Designing a minibinder for a gammaproteobacterial N-acetyltransferase

Our target is an N-acetyltransferase from Gammaproteobacteria, or possibly one domain of it: MRRALTADLEDLMALEVRCFAGADGLFNRRQLRYLLSSPRCAWFIAGDFEGAVCVLLAANGRRRWGRLYSLAVDPQYRNRGVARRLLATSFAWLREQGIAIVRAEVKSANGAARRLYADLGFTEEGVLPDYYGPGHPGIKLCRPL

We start from this minibinder of 77 residues: MSNIERALRLYGFRGIVSRLRVVAESLPDRRRRLLLDFLEDGEGQGMTSEELFAELIEAFGEEEVEEMVQQFLNYDQ

Folding the sequences together gives this model.
Amino acid sequence: MRRALTADLEDLMALEVRCFAGADGLFNRRQLRYLLSSPRCAWFIAGDFEGAVCVLLAANGRRRWGRLYSLAVDPQYRNRGVARRLLATSFAWLREQGIAIVRAEVKSANGAARRLYADLGFTEEGVLPDYYGPGHPGIKLCRPL
Amino acid sequence: MSNIERALRLYGFRGIVSRLRVVAESLPDRRRRLLLDFLEDGEGQGMTSEELFAELIEAFGEEEVEEMVQQFLNYDQ
């Protein structure tokens, strides 16, 4: 596991394409470069781009938490514990920043992702009405660190 | 005068954030999520409207932010 740098931009873009199979769900180059250069964001890479995770330091007033922004595992490397190792690395980093809880959001209709997050220790905290557009609710996810 | 300058004159921070949340509903997944995260973070950090737009320009580019603002200025007609 290593922390990603701006030089990893092209390989991270390629990994996201391999993992998500749809062009309209991906970060564009400017957005990914922003996330790679932001001090509030950390990307971690497994192996030779077998997977990647993005976590963000979030706050609202005195409350602070981590946000799991992306978790991608190359389809050829599934079922080898890559996602669990990426999360463990990102959670260790979040703990070093003083963070005690990590949050995520997922489409309510995405049953596969919801089951994956449950297996990885997230619990569903509530529903976000119309979060992904009218009639497309999101699910709030939470995990203690 | 730019759309961003126009918005800064017409609305306070909360007015700009609420309008950008509506704009976010028309964006595709990753762009919507990024915009919504910026808005929540800006609220949580107590950013000024100017600081919020500066962060948005770094992430999205000035042309795209101008288009977002134009969209909600059109709603207010």

The site on the target mixes aromatic residues, F27, Y34 and Y69, with the acidic E16 and the basic R30, R40 and R67. The binder meets it mainly through helices 3 and 4. Each protein has an R30, so keep an eye on whose we mean. Every structure and binding effect here is computed, not measured. Each candidate carries edits to the best binder so far, which we call the baseline.

We begin with P to I at position 28, R to K at position 30, E to K at position 58 and F to L at position 60. This candidate is expected to be a weaker binder. In the baseline, binder R30 on helix 3 forms a salt bridge with target E16, while binder E58 on helix 4 rests against target Y34. The candidate cannot be placed reliably, so we cannot tell which edit is responsible.

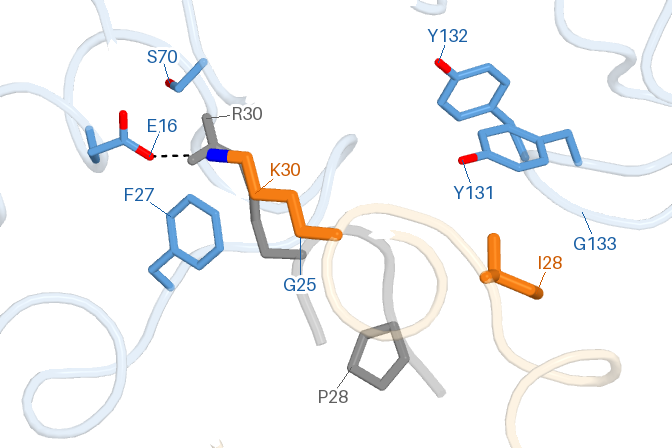
R to K at position 30 and P to I at position 28 near target E16, F27 and Y132, with old side chains gray, new ones orange and target residues blue. These views use one predicted model apiece and draw its polar contacts as dashes; some don't hold up in repeat predictions, and the text doesn't count them.

Next come R to L at position 30 and E to F at position 58. We expect a far weaker binder, and its placement is uncertain. Leucine has no charge to offer target E16, which is a plausible cause, though the phenylalanine may contribute.

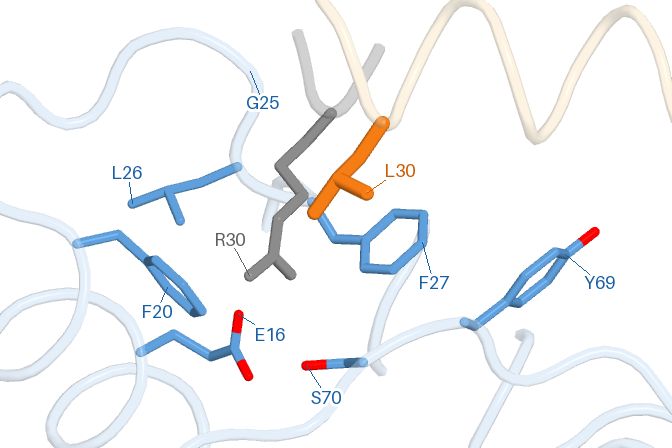
R to L at position 30, with target E16, F20 and F27.

Now take Q to W at position 45, on helix 3. The result is expected to be a far weaker binder. The glutamine only grazes target R40, so lost contacts hardly explain this. Perhaps the large ring has no room, but we have no dependable structure to check.

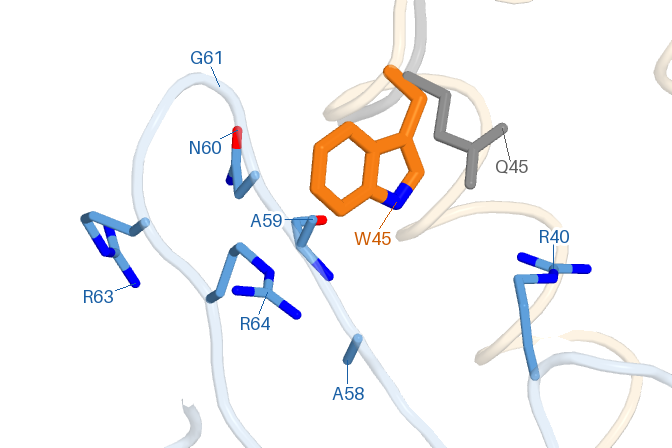
Q to W at position 45, laid onto the baseline's pose near target R40, A59 and N60.

With R to L at position 30 and R to H at position 33, the prediction is a much weaker binder. Its position on the target is unresolved. The leucine gives up the charge facing target E16, and the shorter histidine may not reach target Y69 as the arginine does.

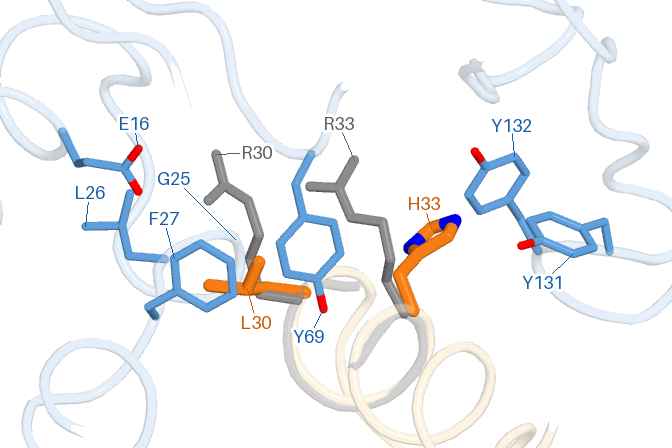
R to L at position 30 and R to H at position 33, laid onto the baseline's pose near target E16 and Y69.

Consider R to K at position 33 with Q to S at position 45. This is expected to be a stronger binder, and it becomes the baseline. Binder K33 still lies against target Y69 and also reaches Y131, while binder S45 stays peripheral. Binder L34 now touches target Y34, and binder D37 gains a salt bridge to target R40 while losing a hydrogen bond to Y69. Helix 3 may sit more snugly, through either edit or both.

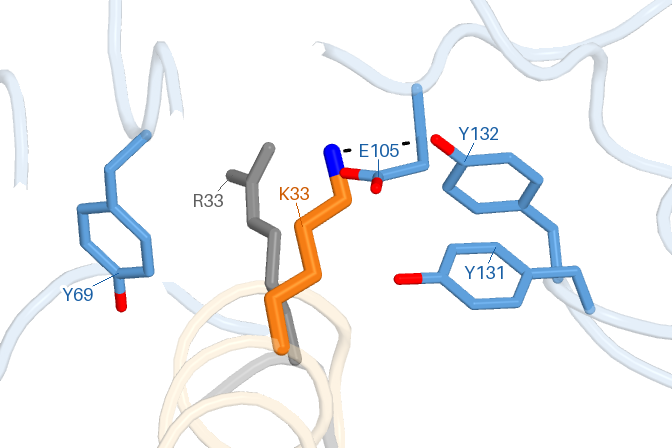
R to K at position 33, with target Y69 and Y131.

The next candidate has E to P at position 40, D to N at position 41, F to H at position 60 and E to H at position 64. A far weaker binder is expected, with no clear docking arrangement. In the baseline, binder E40 pairs with target R67, and binder D41 with target R40 and R63. Removing both acids probably costs that attraction, and proline may also distort helix 3.

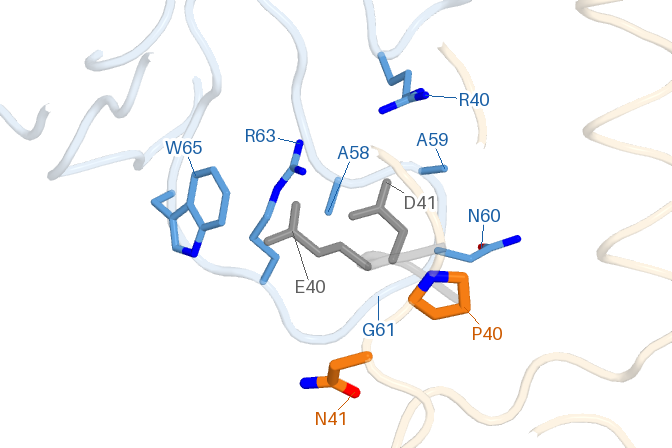
D to N at position 41 and E to P at position 40, laid onto the baseline's pose near target R40, R63 and W65.

We turn to F to A at position 38 and S to T at position 45. Together they are expected to make a weaker binder. The phenylalanine, on helix 3, leans on target Y34 and A59, whereas neither new residue keeps a lasting contact. Lost hydrophobic packing is the likely reason, although the edits are not separated.

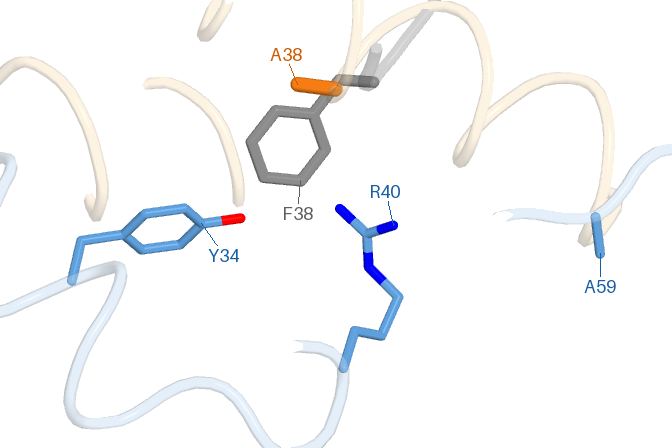
F to A at position 38, with target Y34, R40 and A59.

What about K to N at position 33 and L to F at position 34? We expect a much weaker binder, and no trustworthy complex emerges. Binder L34 normally fits among target Q31, Y34 and Y69, where a rigid ring may be too large. Asparagine, meanwhile, may be too short to span target Y69 and Y131.

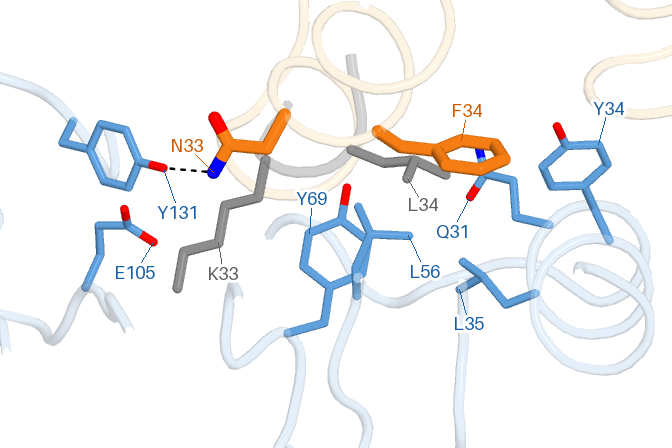
L to F at position 34 and K to N at position 33, with target Q31, Y34, Y69 and Y131.

Then we have D to M at position 29 and G to Y at position 61. This candidate is predicted to be a far weaker binder. Binder D29, early in helix 3, forms a salt bridge with target K107 that methionine cannot make. The loop at binder G61 may also need glycine's flexibility, but without a reliable placement both explanations are tentative.

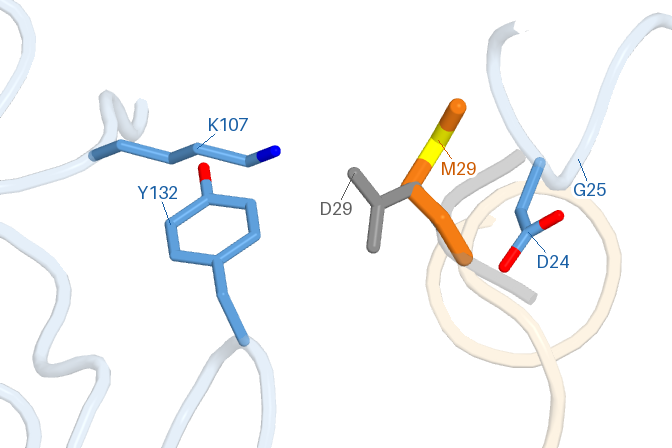
D to M at position 29, laid onto the baseline's pose near target D24, K107 and Y132.

Another candidate combines R to P at position 31, S to Q at position 45, E to R at position 58 and Y to A at position 75. It is expected to be a stronger binder, and all four edits go forward, returning position 45 to glutamine. Binder R58 keeps the glutamate's contacts with target R30 and Y34. Binder P31 and Q45 only brush the target, and A75 has no stable contact. Binder D29 gains a backbone hydrogen bond with target D24, despite their like charges, while some packing on target Y34 and Y131 is lost. Proline might steady the start of helix 3, but no single edit can take the credit.

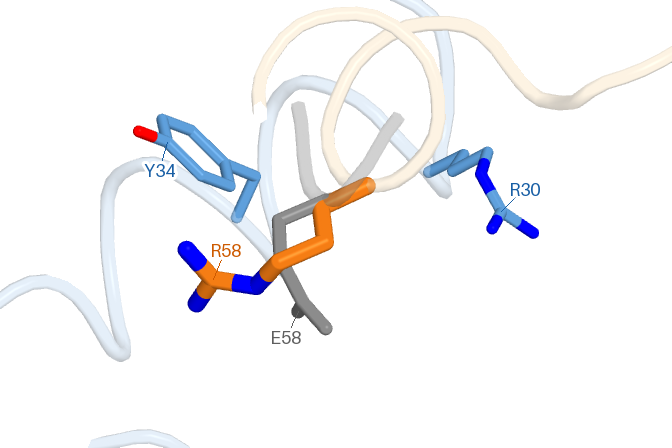
E to R at position 58, with target R30 and Y34.

Now comes F to I at position 38. We expect a stronger binder, so the isoleucine joins the baseline. It sits against target Y34 as the phenylalanine does, and binder L34 and E55 now pack there too. A compact hydrophobic side chain seems to let its neighbors close in, while still making the contact that alanine misses.

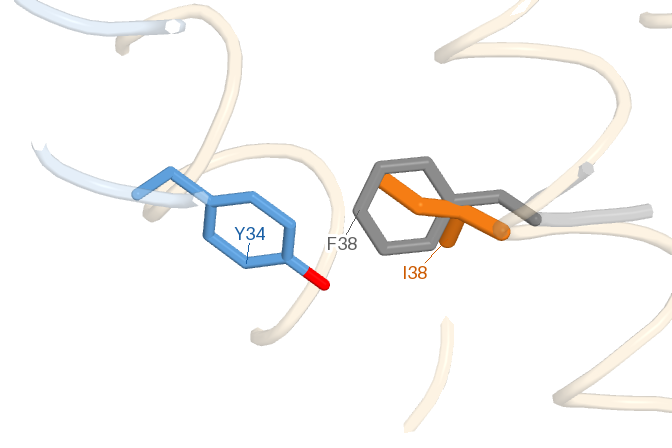
F to I at position 38, with target Y34.

With I to D at position 57, on helix 4, the candidate is expected to be about as strong a binder, and the baseline stays. The backbone hydrogen bond to target R30 persists, and the aspartate adds a salt bridge to it. The cost of taking water away from both charges may cancel the benefit.

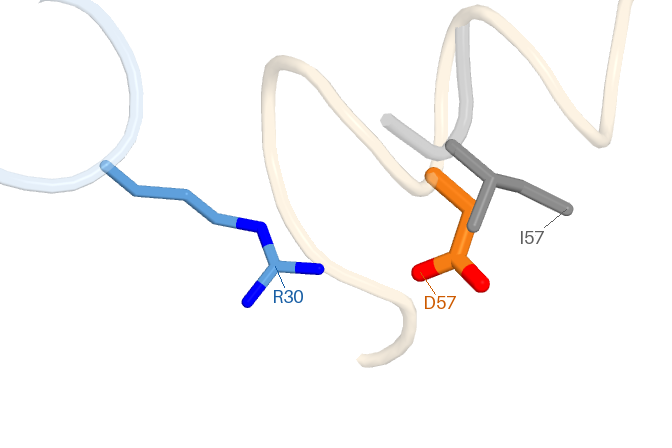
I to D at position 57, with target R30.

Next are D to V at position 29, G to I at position 44, A to M at position 59 and F to P at position 60. The expectation is a far weaker binder, with no settled position on the target. Valine cannot pair with target K107. Binder A59 and F60 lie against target Y34 and Q31 respectively, so added bulk and a proline could also upset helix 4.

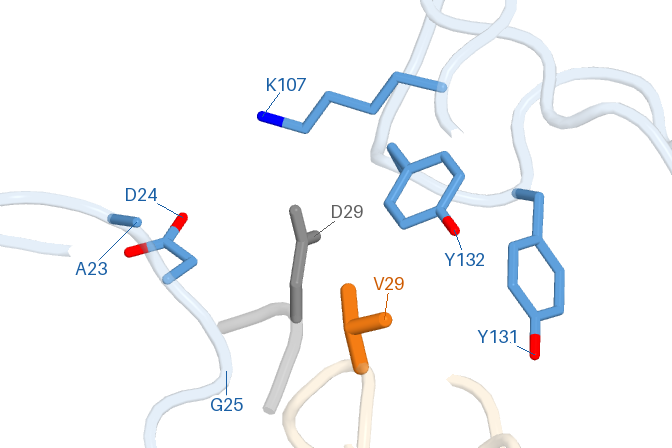
D to V at position 29, with target D24, K107 and Y132.

Take D to T at position 29, R to P at position 32, E to D at position 55 and I to T at position 57. This is expected to be a much weaker binder. Binder position 29 loses its hold on target A23, D24, K107 and Y132, and position 32 its hydrogen bond to the backbone of target Y131. Binder R30, though unedited, leaves target E16 and F20 for Y132 and G133. Binder D55 keeps target Y34, while T57 loses the hydrogen bond to target R30. The main damage appears to lie early in helix 3.

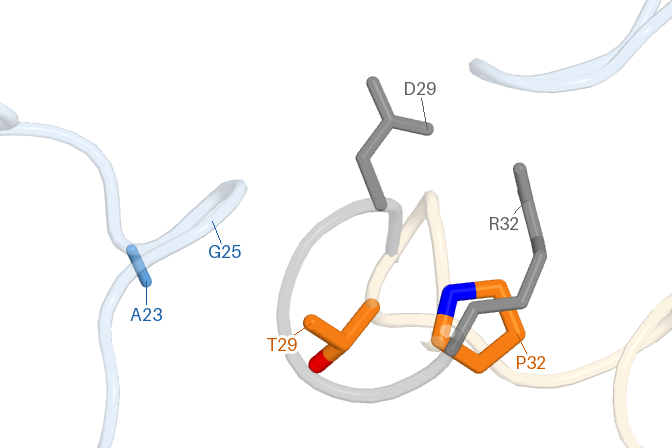
D to T at position 29 and R to P at position 32, with the old binder laid onto the new pose near target A23 and G25.

We move to R to M at position 58 and G to I at position 61. A weaker binder is expected. Methionine preserves the contacts with target R30 and Y34, isoleucine adds packing against that arginine, and new hydrogen bonds appear nearby. The contacts do not explain this result.

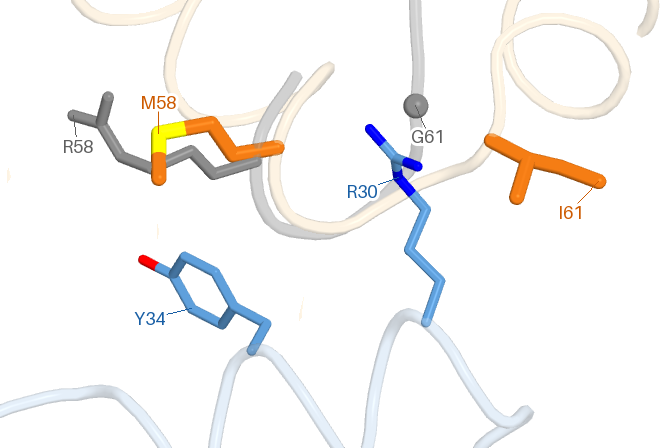
R to M at position 58 and G to I at position 61, with target R30 and Y34.

Here are D to Y at position 29, D to Y at position 37, D to Q at position 41 and R to S at position 58. They are predicted to give a weaker binder. All the new residues touch the target, with binder Y37 against target L56 and binder Q41 against target A58. But the aspartates' salt bridges to target K107, R40 and R67 are gone, and the new contacts apparently fail to compensate.

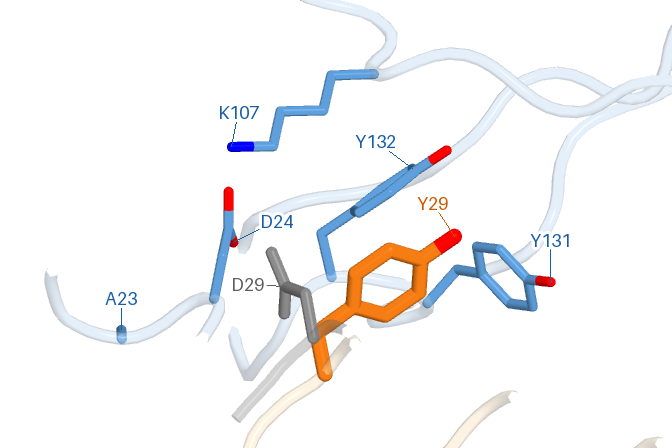
D to Y at position 29, with target D24, K107, Y131 and Y132.

What happens with R to Q at position 30? We expect a weaker binder. The arginine runs along target F20, G25, L26 and F27, pairing with E16 and hydrogen bonding to S70. Glutamine stays against target G25 through F27 but loses E16, F20 and S70. Since this edit stands alone, it suggests that arginine's reach and charged tip matter, in keeping with the earlier lysine and leucine candidates.

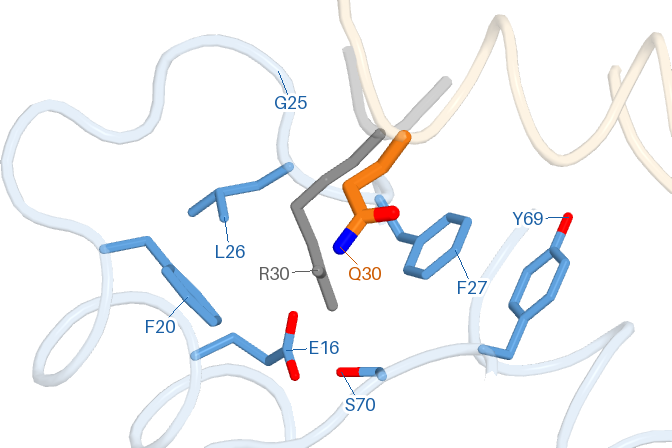
R to Q at position 30, with target E16, F20, F27 and S70.

Now consider S to T at position 26 and F to M at position 72. This is expected to be neither a stronger nor a weaker binder, and the baseline is kept. These positions, on helices 2 and 5, have no persistent contact with the target before or after, which probably explains the indifference.

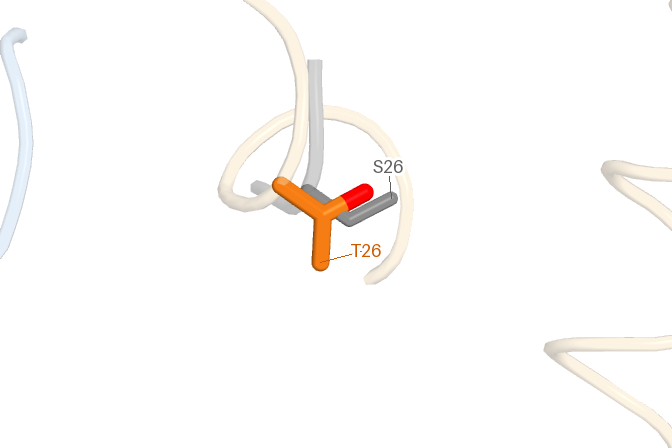
S to T at position 26, with no target residue close enough to draw.

The best design overall is therefore the baseline established by F to I at position 38. It also carries R to P at position 31, R to K at position 33, E to R at position 58 and Y to A at position 75, and it is expected to be a far stronger binder than the start.

Its sequence is: MSNIERALRLYGFRGIVSRLRVVAESLPDRPRKLLLDILEDGEGQGMTSEELFAELIRAFGEEEVEEMVQQFLNADQ

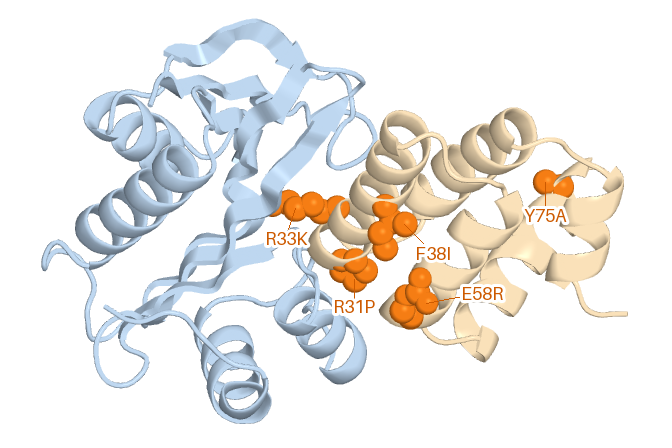
The whole final complex, with the target pale blue, the binder pale orange and side chains that differ from the start as orange spheres.

So what does this target want? Along binder helix 3, the predictions favor arginine at position 30 to reach target E16 and S70, an acid at 29 for target K107, and acids at 37 and 41 for the basic patch around target R40 and R67. Between those charges, they favor lysine at 33 against target Y69, and medium-sized hydrophobic residues, leucine at 34 and isoleucine at 38, against target Y34. Helix 4 surrounds that same tyrosine with binder E55, R58 and A59, and holds target R30 through the backbone at positions 57 and 58, where an added salt bridge brings no predicted gain.

The predictions argue against replacing binder R30 or putting tryptophan at 45. Less directly, because the edits come in groups, they discourage removing the acids of helix 3, shrinking 38 to alanine, enlarging 34, and placing proline at 32, 40 or 60, although proline is accommodated at 31. Overall, they favor matched charges and a close fit around the target's tyrosines over simply adding contacts.